Designing a nanobody against a bacterial putative pterin-4-alpha-carbinolamine dehydratase

The target was a putative pterin-4-alpha-carbinolamine dehydratase from bacteria.

Target sequence: MSNLSDKKCIPCHDKSIRPLSSDKVSELLTEVRGWSIVPGGQKIEKQWIVKDFVTAVKFLNEITDVAEEEGHHPDILIENFNHVKVMFYTHNVGGLTENDFIMAAKVDKLFLWNR

Starting nanobody, numbered sequentially along the chain: QVQLVESGGGLVQAGGSLRLSCAASGRTSDIRVMGWFRQAPGKEREIVGAIRWRSGNTYYADSVRGRVTISRDYAQNTVYLQMNSLKPEDTAVYYCAAYRRRAIREDELLENADYWGQGTQVTVSS

Structure prediction before any mutation:
């Protein structure tokens, strides 16, 4: 069986894409440690503190490559030079889908390579 | 569908340097990560390092950190392993590996290679 990071995102215009129930969100959230629900319930987020600004930008570029490959893009914030915040949500359905958790799982597998 | 051919191995004196190459051919557009591994006689195959193909970000095992550099020629589909300050303990068959997925940690590389090269022998004399 494949885990979330092995899955492929479904295109946002696909008729099968639906907002997840709160029960399913809670279930999937247990599979992506360190991610949390943003107040309002429509996004998930995680923050990393990295060595320096160059490392933050390198991490952003790694995320860029995954997001382009999957066709599902985050909101990304670098602040205080070395704080990286990543948020996922599915705008077209007004909430969270499995794509958001697939992306979270993939991003989690990128960070360790940049130390 | 992807073939990997290592080259550049040989005999070198301790303290010397050697550059290995791995040329990929076939359906190379799917390659996301390339890795270098080695296997000394009587030992298990171990990671030397890896490179994320597009970004150029690298990982190096602690046993070789500071002595090796992995680089790539994106246009030629070739990855390199530059080894310096070689020791007799570096004697091994060196293998190139390729990966079709981008989201993969360094501790997942050995068991999840999609393609392997045939290996090239490096012998470091004392």

All structures and effects on binding described here were computed, and none was tested in an experiment.

The first step, R105D in the binder's CDR3, was predicted to be neutral. R105 had rested against target K109 and L112, placing its positive charge beside the lysine's. Aspartate kept that packing and formed a salt bridge with K109. The better charge match brought no clear gain, so the starting sequence remained the working design.

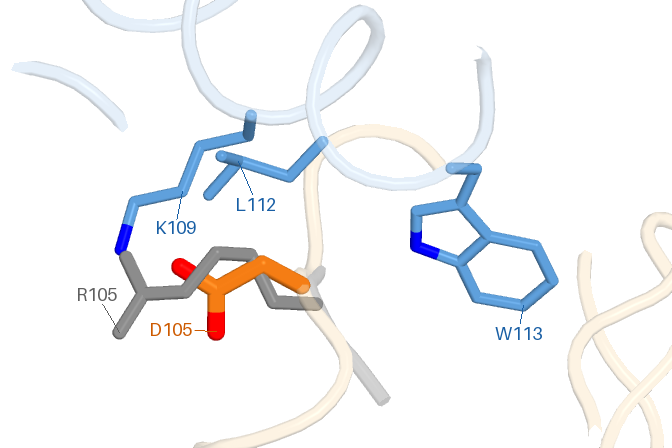
R105D beside target K109, L112 and W113, with the old side chain in gray, the new one in orange and target residues in blue. Only one of the repeated predictions is pictured each time, with dashes for its possible hydrogen bonds; the text follows the consensus of the predictions, so the two can differ.

With R102S+R105D, the modelled interaction got stronger. Binder R102 had lain against target D65 and V66 and formed salt bridges with D65 and E69. Serine instead hydrogen-bonded to E69 through its backbone and side chain, while binder D105 only grazed the target. Binder R32, R54 and S55 gained packing against target D65, N61 and E62, respectively. Since R105D alone had been neutral, R102S probably made the difference, perhaps because a small residue let its neighbours settle closer. Both replacements entered the working design.

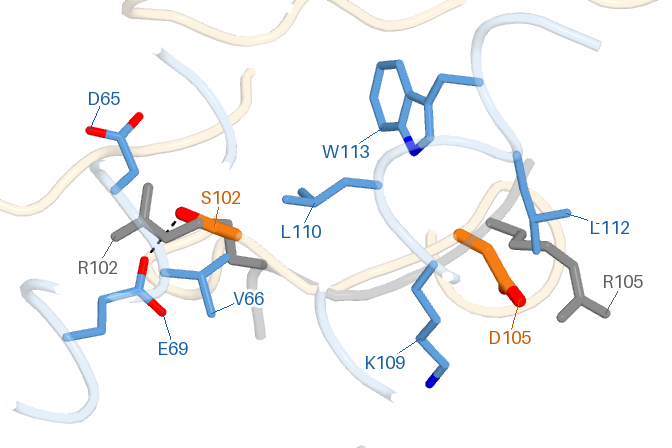
R102S+R105D with target D65, V66, E69, K109, L110, L112 and W113.

R100L, also in CDR3, left the modelled interaction about as strong as before. Arginine and leucine alike made only marginal contact with target E69, suggesting that this side chain mattered little to the interface. Some contacts elsewhere were lost, including the salt bridge from binder R101 to target D6, at no evident cost. The replacement was not kept.

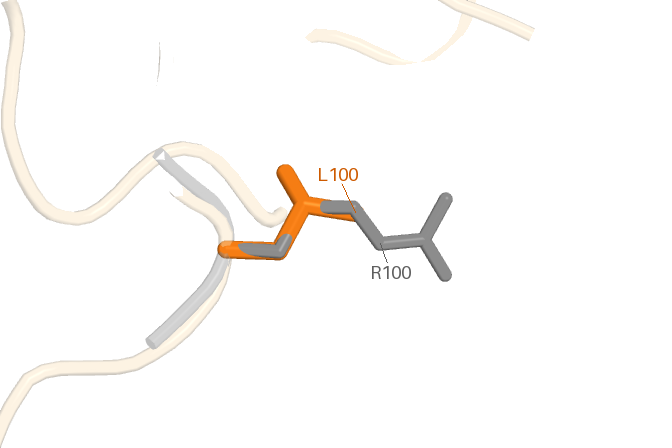
R100L, with no target residue near enough to be drawn.

The next step, I51D+L109I, was predicted to be deleterious and was discarded. Binder position 51, in CDR2, only brushed target W113 with either side chain, and in CDR3 the new I109 packed against W113 more closely than leucine had. These contacts did not explain the loss, and the step could not separate the two replacements.

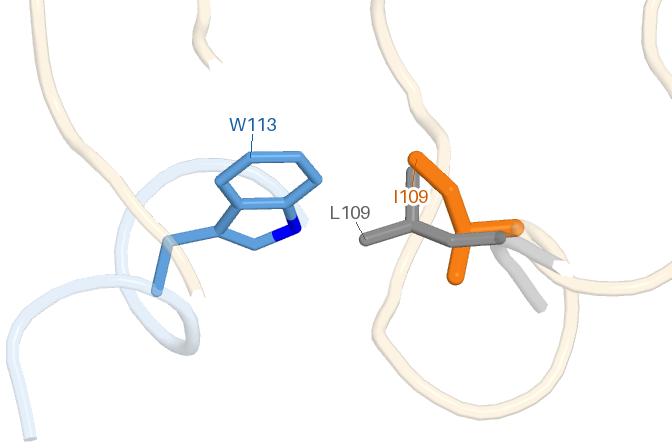
The binder's L109I replacement next to target W113.

R32S, in CDR1, weakened the modelled interaction. The arginine had lain against target D65 and formed a salt bridge with target E69, whereas serine scarcely reached E69. A long, positive side chain appeared to suit this acidic stretch of helix, and new packing by CDR3 against target K109 and W113 did not make up for its removal. R32 stayed.

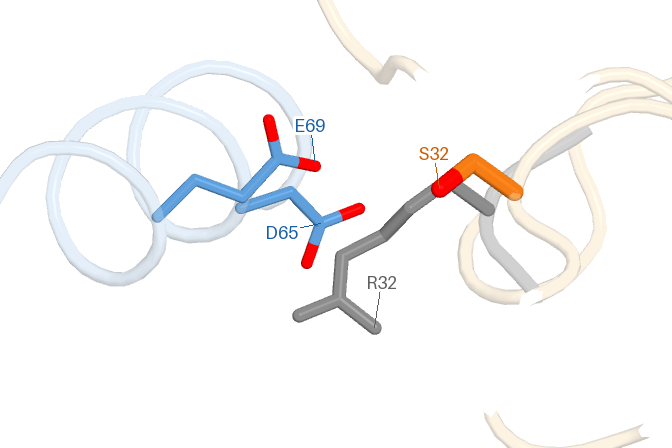
R32S with target D65 and E69.

R54Q+R101N was predicted to be strongly deleterious. Binder R54 had hydrogen-bonded to target N61 and paired with target D65, packing against both, while binder R101 had formed a salt bridge with target D6. The variant could not be placed reliably on the target, so its contacts were unknown. Removing positive charges that faced acidic residues was a plausible cause, but neither replacement could be singled out, and neither was kept.

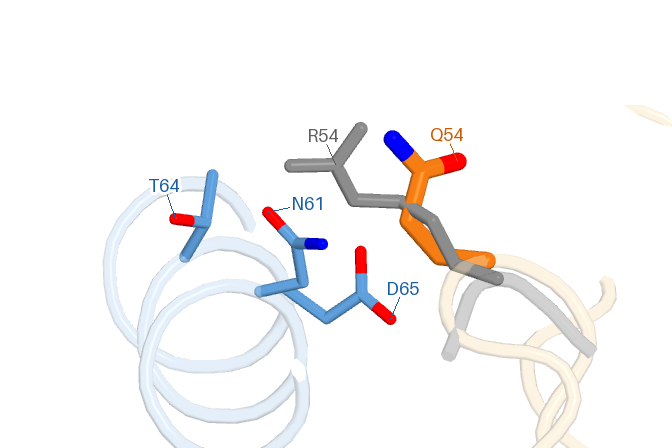
R54Q with target N61, T64 and D65.

After R32A+A103W, the modelled interaction became much weaker. Alanine at binder position 32 gave up the arginine's contacts with target D65 and E69. Binder A103 had sat against target K106; tryptophan spread over target V66, E69, K106 and K109 and hydrogen-bonded to the backbone of target S5. Meanwhile, binder S102 lost its hydrogen bonds to E69. The bulky ring may have disturbed its neighbour, adding to the cost already seen for removing R32. The pair was dropped.

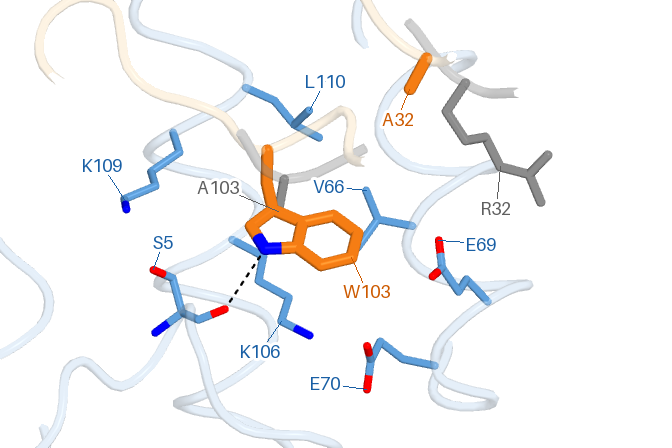
R32A+A103W among target S5, V66, E69, E70, K106, K109 and L110.

For R54Y+L109F, the prediction was strongly deleterious. Binder R54 had been engaged with target N61 and D65, while binder L109 had only skimmed target W113. No dependable binding arrangement emerged for the variant, leaving no new contacts to interpret. Tyrosine could not reproduce the arginine's salt bridge, although the phenylalanine might also have contributed. The working design was unchanged.

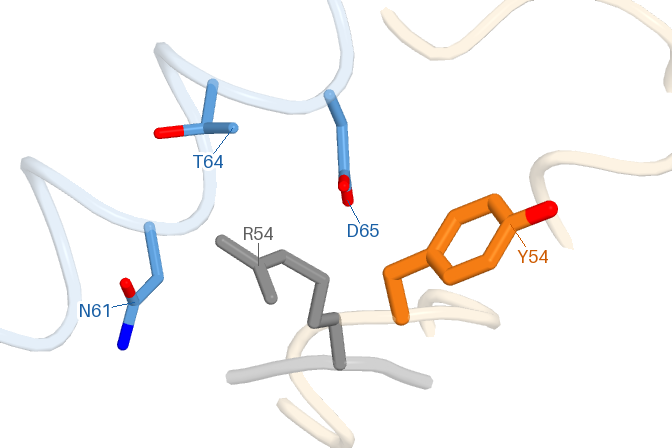
R54Y with target N61, T64 and D65.

E106D, in CDR3, made the modelled interaction weaker. The binder's glutamate had formed a salt bridge with target R115. Aspartate, with the same charge but one methylene group fewer, lost that pairing and made only glancing contact with target W113. It seemed to give up reach while offering little in return, and it was not retained.

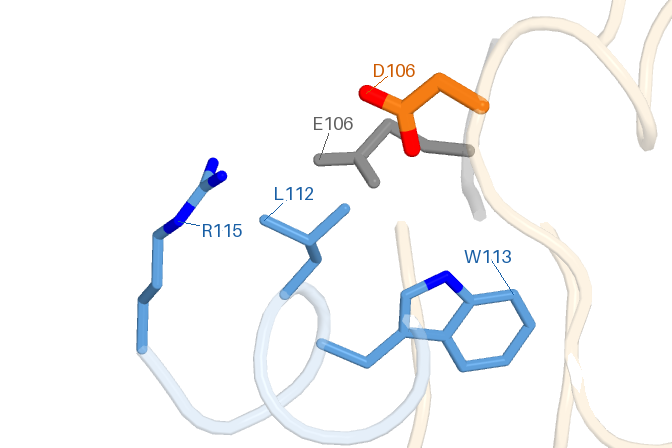
E106D near target L112, W113 and R115.

E106P, at the same position, was predicted to be beneficial. Proline also gave up the salt bridge with target R115, but it packed against target W113. The comparison with aspartate suggested that the bridge was dispensable when a useful nonpolar contact took its place. Proline rings often sit well against aromatic faces, and the restricted backbone may also have steadied the loop. P106 joined the working design.

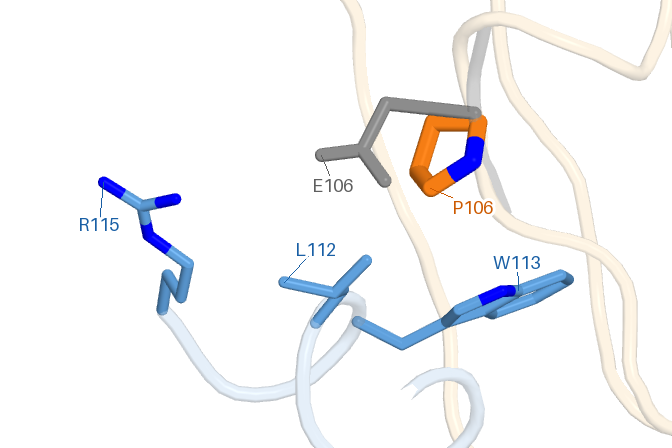
E106P near target L112, W113 and R115.

The modelled interaction got much weaker with N57Y+R101N. In CDR2, N57 had hydrogen-bonded to target E62 and N114; tyrosine instead leaned on target K58 and hydrogen-bonded to the backbone of target T55 and F59. At binder position 101, asparagine lost the salt bridge with target D6 and hardly met target E69. Either replacement, or both, could have caused the loss, and both were set aside.

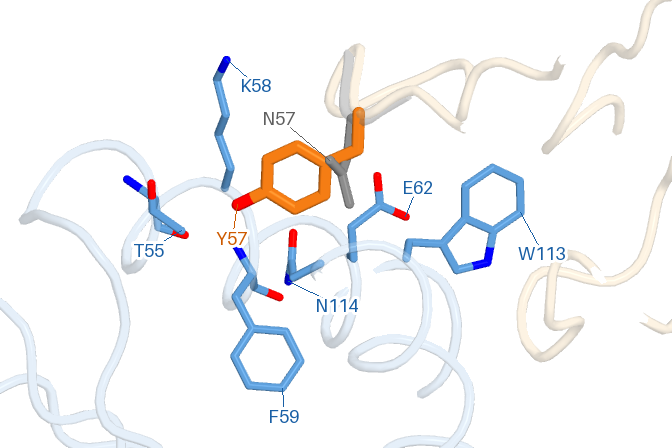
N57Y with target T55, K58, F59, E62, W113 and N114.

R54L+R101K was predicted to be highly deleterious and was not carried forward. Lysine at binder position 101 preserved the salt bridge with target D6. Leucine at 54 kept only packing against target D65, losing the salt bridge there, the hydrogen bonds to target N61 and the packing against target N61 and T64. The contacts pointed toward R54L as the costlier change, although it was not tested alone.

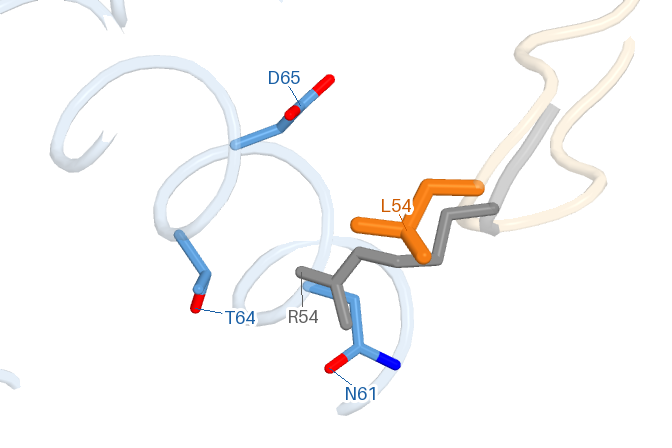
R54L with target N61, T64 and D65.

The single replacement R52E, in CDR2, greatly weakened the modelled interaction. R52 had nestled against target E62, L110 and W113. Glutamate kept only a faint contact with W113, and the nanobody adopted a different pose. A negative charge beside E62 was probably repelled, and the shorter side chain offered less surface for packing. R52 was retained.

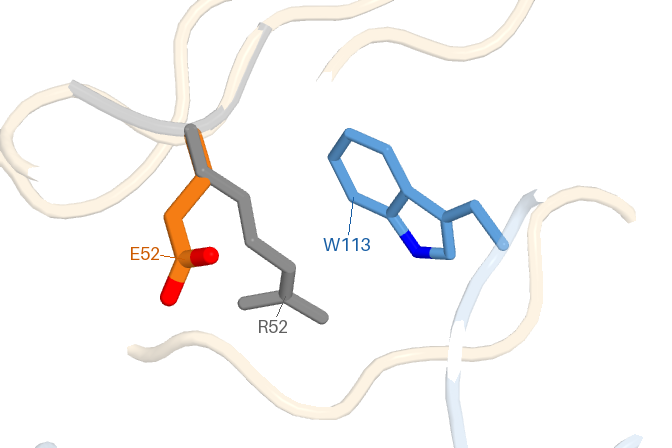
R52E and target W113, with the old binder superimposed on the new pose.

I51Y+R54V was predicted to be deleterious. Tyrosine at binder position 51 found no consistent target contact, and valine at 54 reduced the arginine's hold on target N61, T64 and D65 to a slight touch on D65. Binder S55 gained contacts with N61 and D65, but binder R32 lost its contacts with target D65 and E69, and binder V33 its packing against target W113. The result fitted a need for arginine at 54 without isolating it, and the pair was rejected.

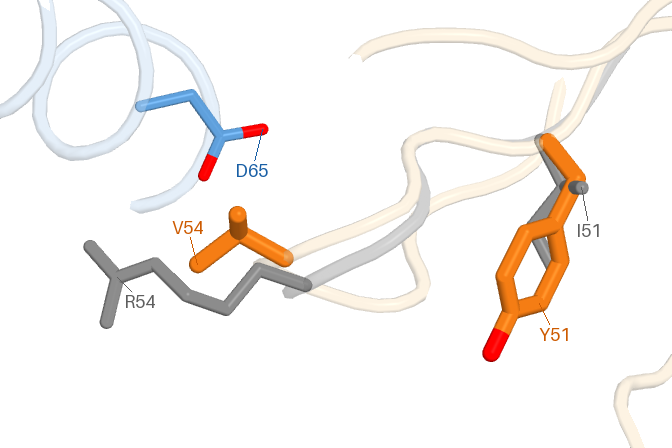
I51Y+R54V and target D65, with the old binder superimposed on the new pose.

With N57F+R100L, the modelled interaction grew stronger. Phenylalanine traded the asparagine's hydrogen bonds to target E62 and N114 for packing against target T55, K58, F59 and R115. Binder S55 and S102 also gained contacts, although binder R54 lost its hydrogen bonds to target N61. Binder L100 remained peripheral, and R100L alone had been neutral in an earlier design, so N57F was the likely source of the gain. Its ring plausibly suited a surface formed by an aromatic residue and the hydrocarbon parts of polar side chains. The earlier loss with the similar tyrosine might therefore have come from its hydroxyl group or from the accompanying R101N. Both F57 and L100 entered the working design.

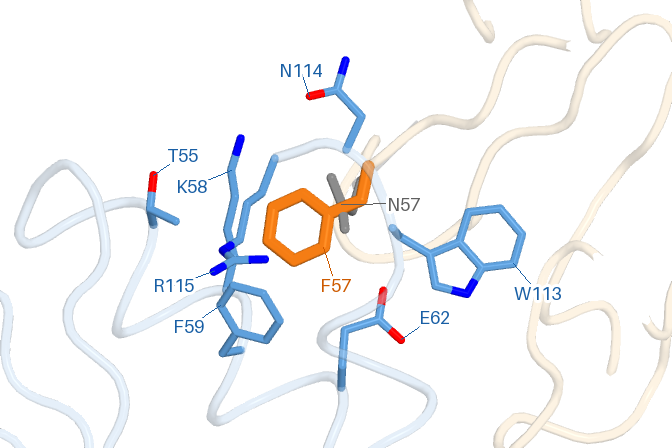
N57F with target T55, K58, F59, E62, W113, N114 and R115.

I51D+D105N was predicted to be neutral and was not adopted. Asparagine at binder position 105 lay against target K109 and L112 just as aspartate had, again suggesting that charge mattered little there. Binder position 51 stayed at the fringe of target W113. The tolerance of I51D here hinted that L109I had caused the earlier loss with I51D+L109I, though the surrounding sequence differed.

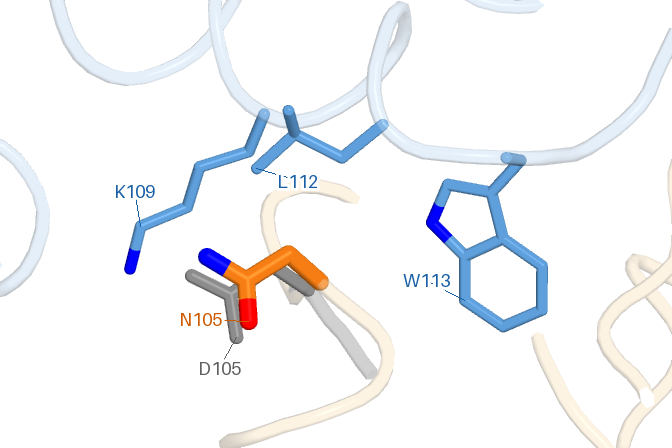
D105N beside target K109, L112 and W113.

R52S made the modelled interaction much weaker. In this working design, R52 had packed against target E62 and W113 and formed a salt bridge with E62. Serine offered only hydrogen bonding to E62, and binder S102 lost its packing against target D65 and V66. Because a neutral replacement was costly as well as an acidic one, the position seemed to need arginine's reach and positive charge, beyond simply avoiding repulsion. R52 stayed.

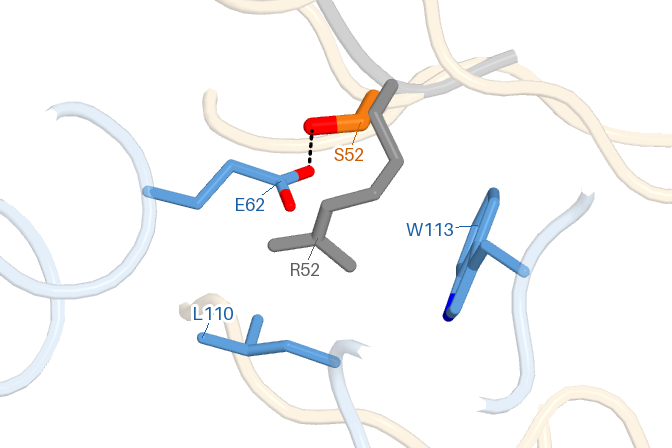
R52S with target E62, L110 and W113.

The best design overall carried N57F+R100L+R102S+R105D+E106P. Its modelled interaction was much stronger than that of the starting nanobody, and its interface was predicted with confidence.

Final sequence: QVQLVESGGGLVQAGGSLRLSCAASGRTSDIRVMGWFRQAPGKEREIVGAIRWRSGFTYYADSVRGRVTISRDYAQNTVYLQMNSLKPEDTAVYYCAAYLRSAIDPDELLENADYWGQGTQVTVSS

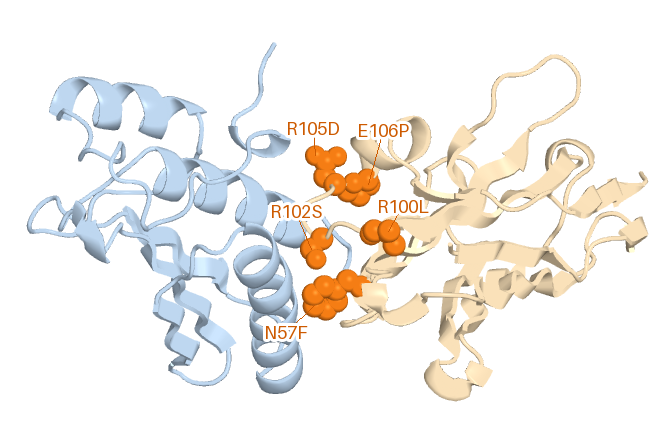
The whole final complex, with the target in pale blue, the binder in pale orange and the side chains that differ from the start as orange spheres.

Taken together, the predictions favored a binder that met the target's acidic helix with long, positive side chains: binder R52 at target E62, R54 at D65 and R32 at E69. Single replacements supported this directly for R52 and R32. R54 was only ever replaced alongside another residue, but every such step was predicted to be deleterious. More arginine was not always better, since binder position 102 did better with a small serine that hydrogen-bonded to target E69, next to a compact A103 against target V66 and K106.

The predictions also favored nonpolar packing around that charged centre. Target W113 was surrounded by binder V33, A50, R52, Y59, P106 and L109 and hydrogen-bonded to the backbone of binder I104, while the ring of binder F57 covered target T55, K58, F59 and R115. Binder positions 100 and 105 tolerated the side chains tried, and their replacements were carried along with no demonstrated benefit of their own.

The changes to avoid, on these predictions, were short or acidic replacements for the arginines at binder positions 32 and 52, and aspartate at 106. Losing R54, or introducing tryptophan at 103, tyrosine at 57, asparagine at 101, or isoleucine or phenylalanine at 109, also called for caution, though the evidence came only from paired replacements. The favored binder combined arginines at 32, 52 and 54 with small residues at 102 and 103, phenylalanine at 57 and proline at 106.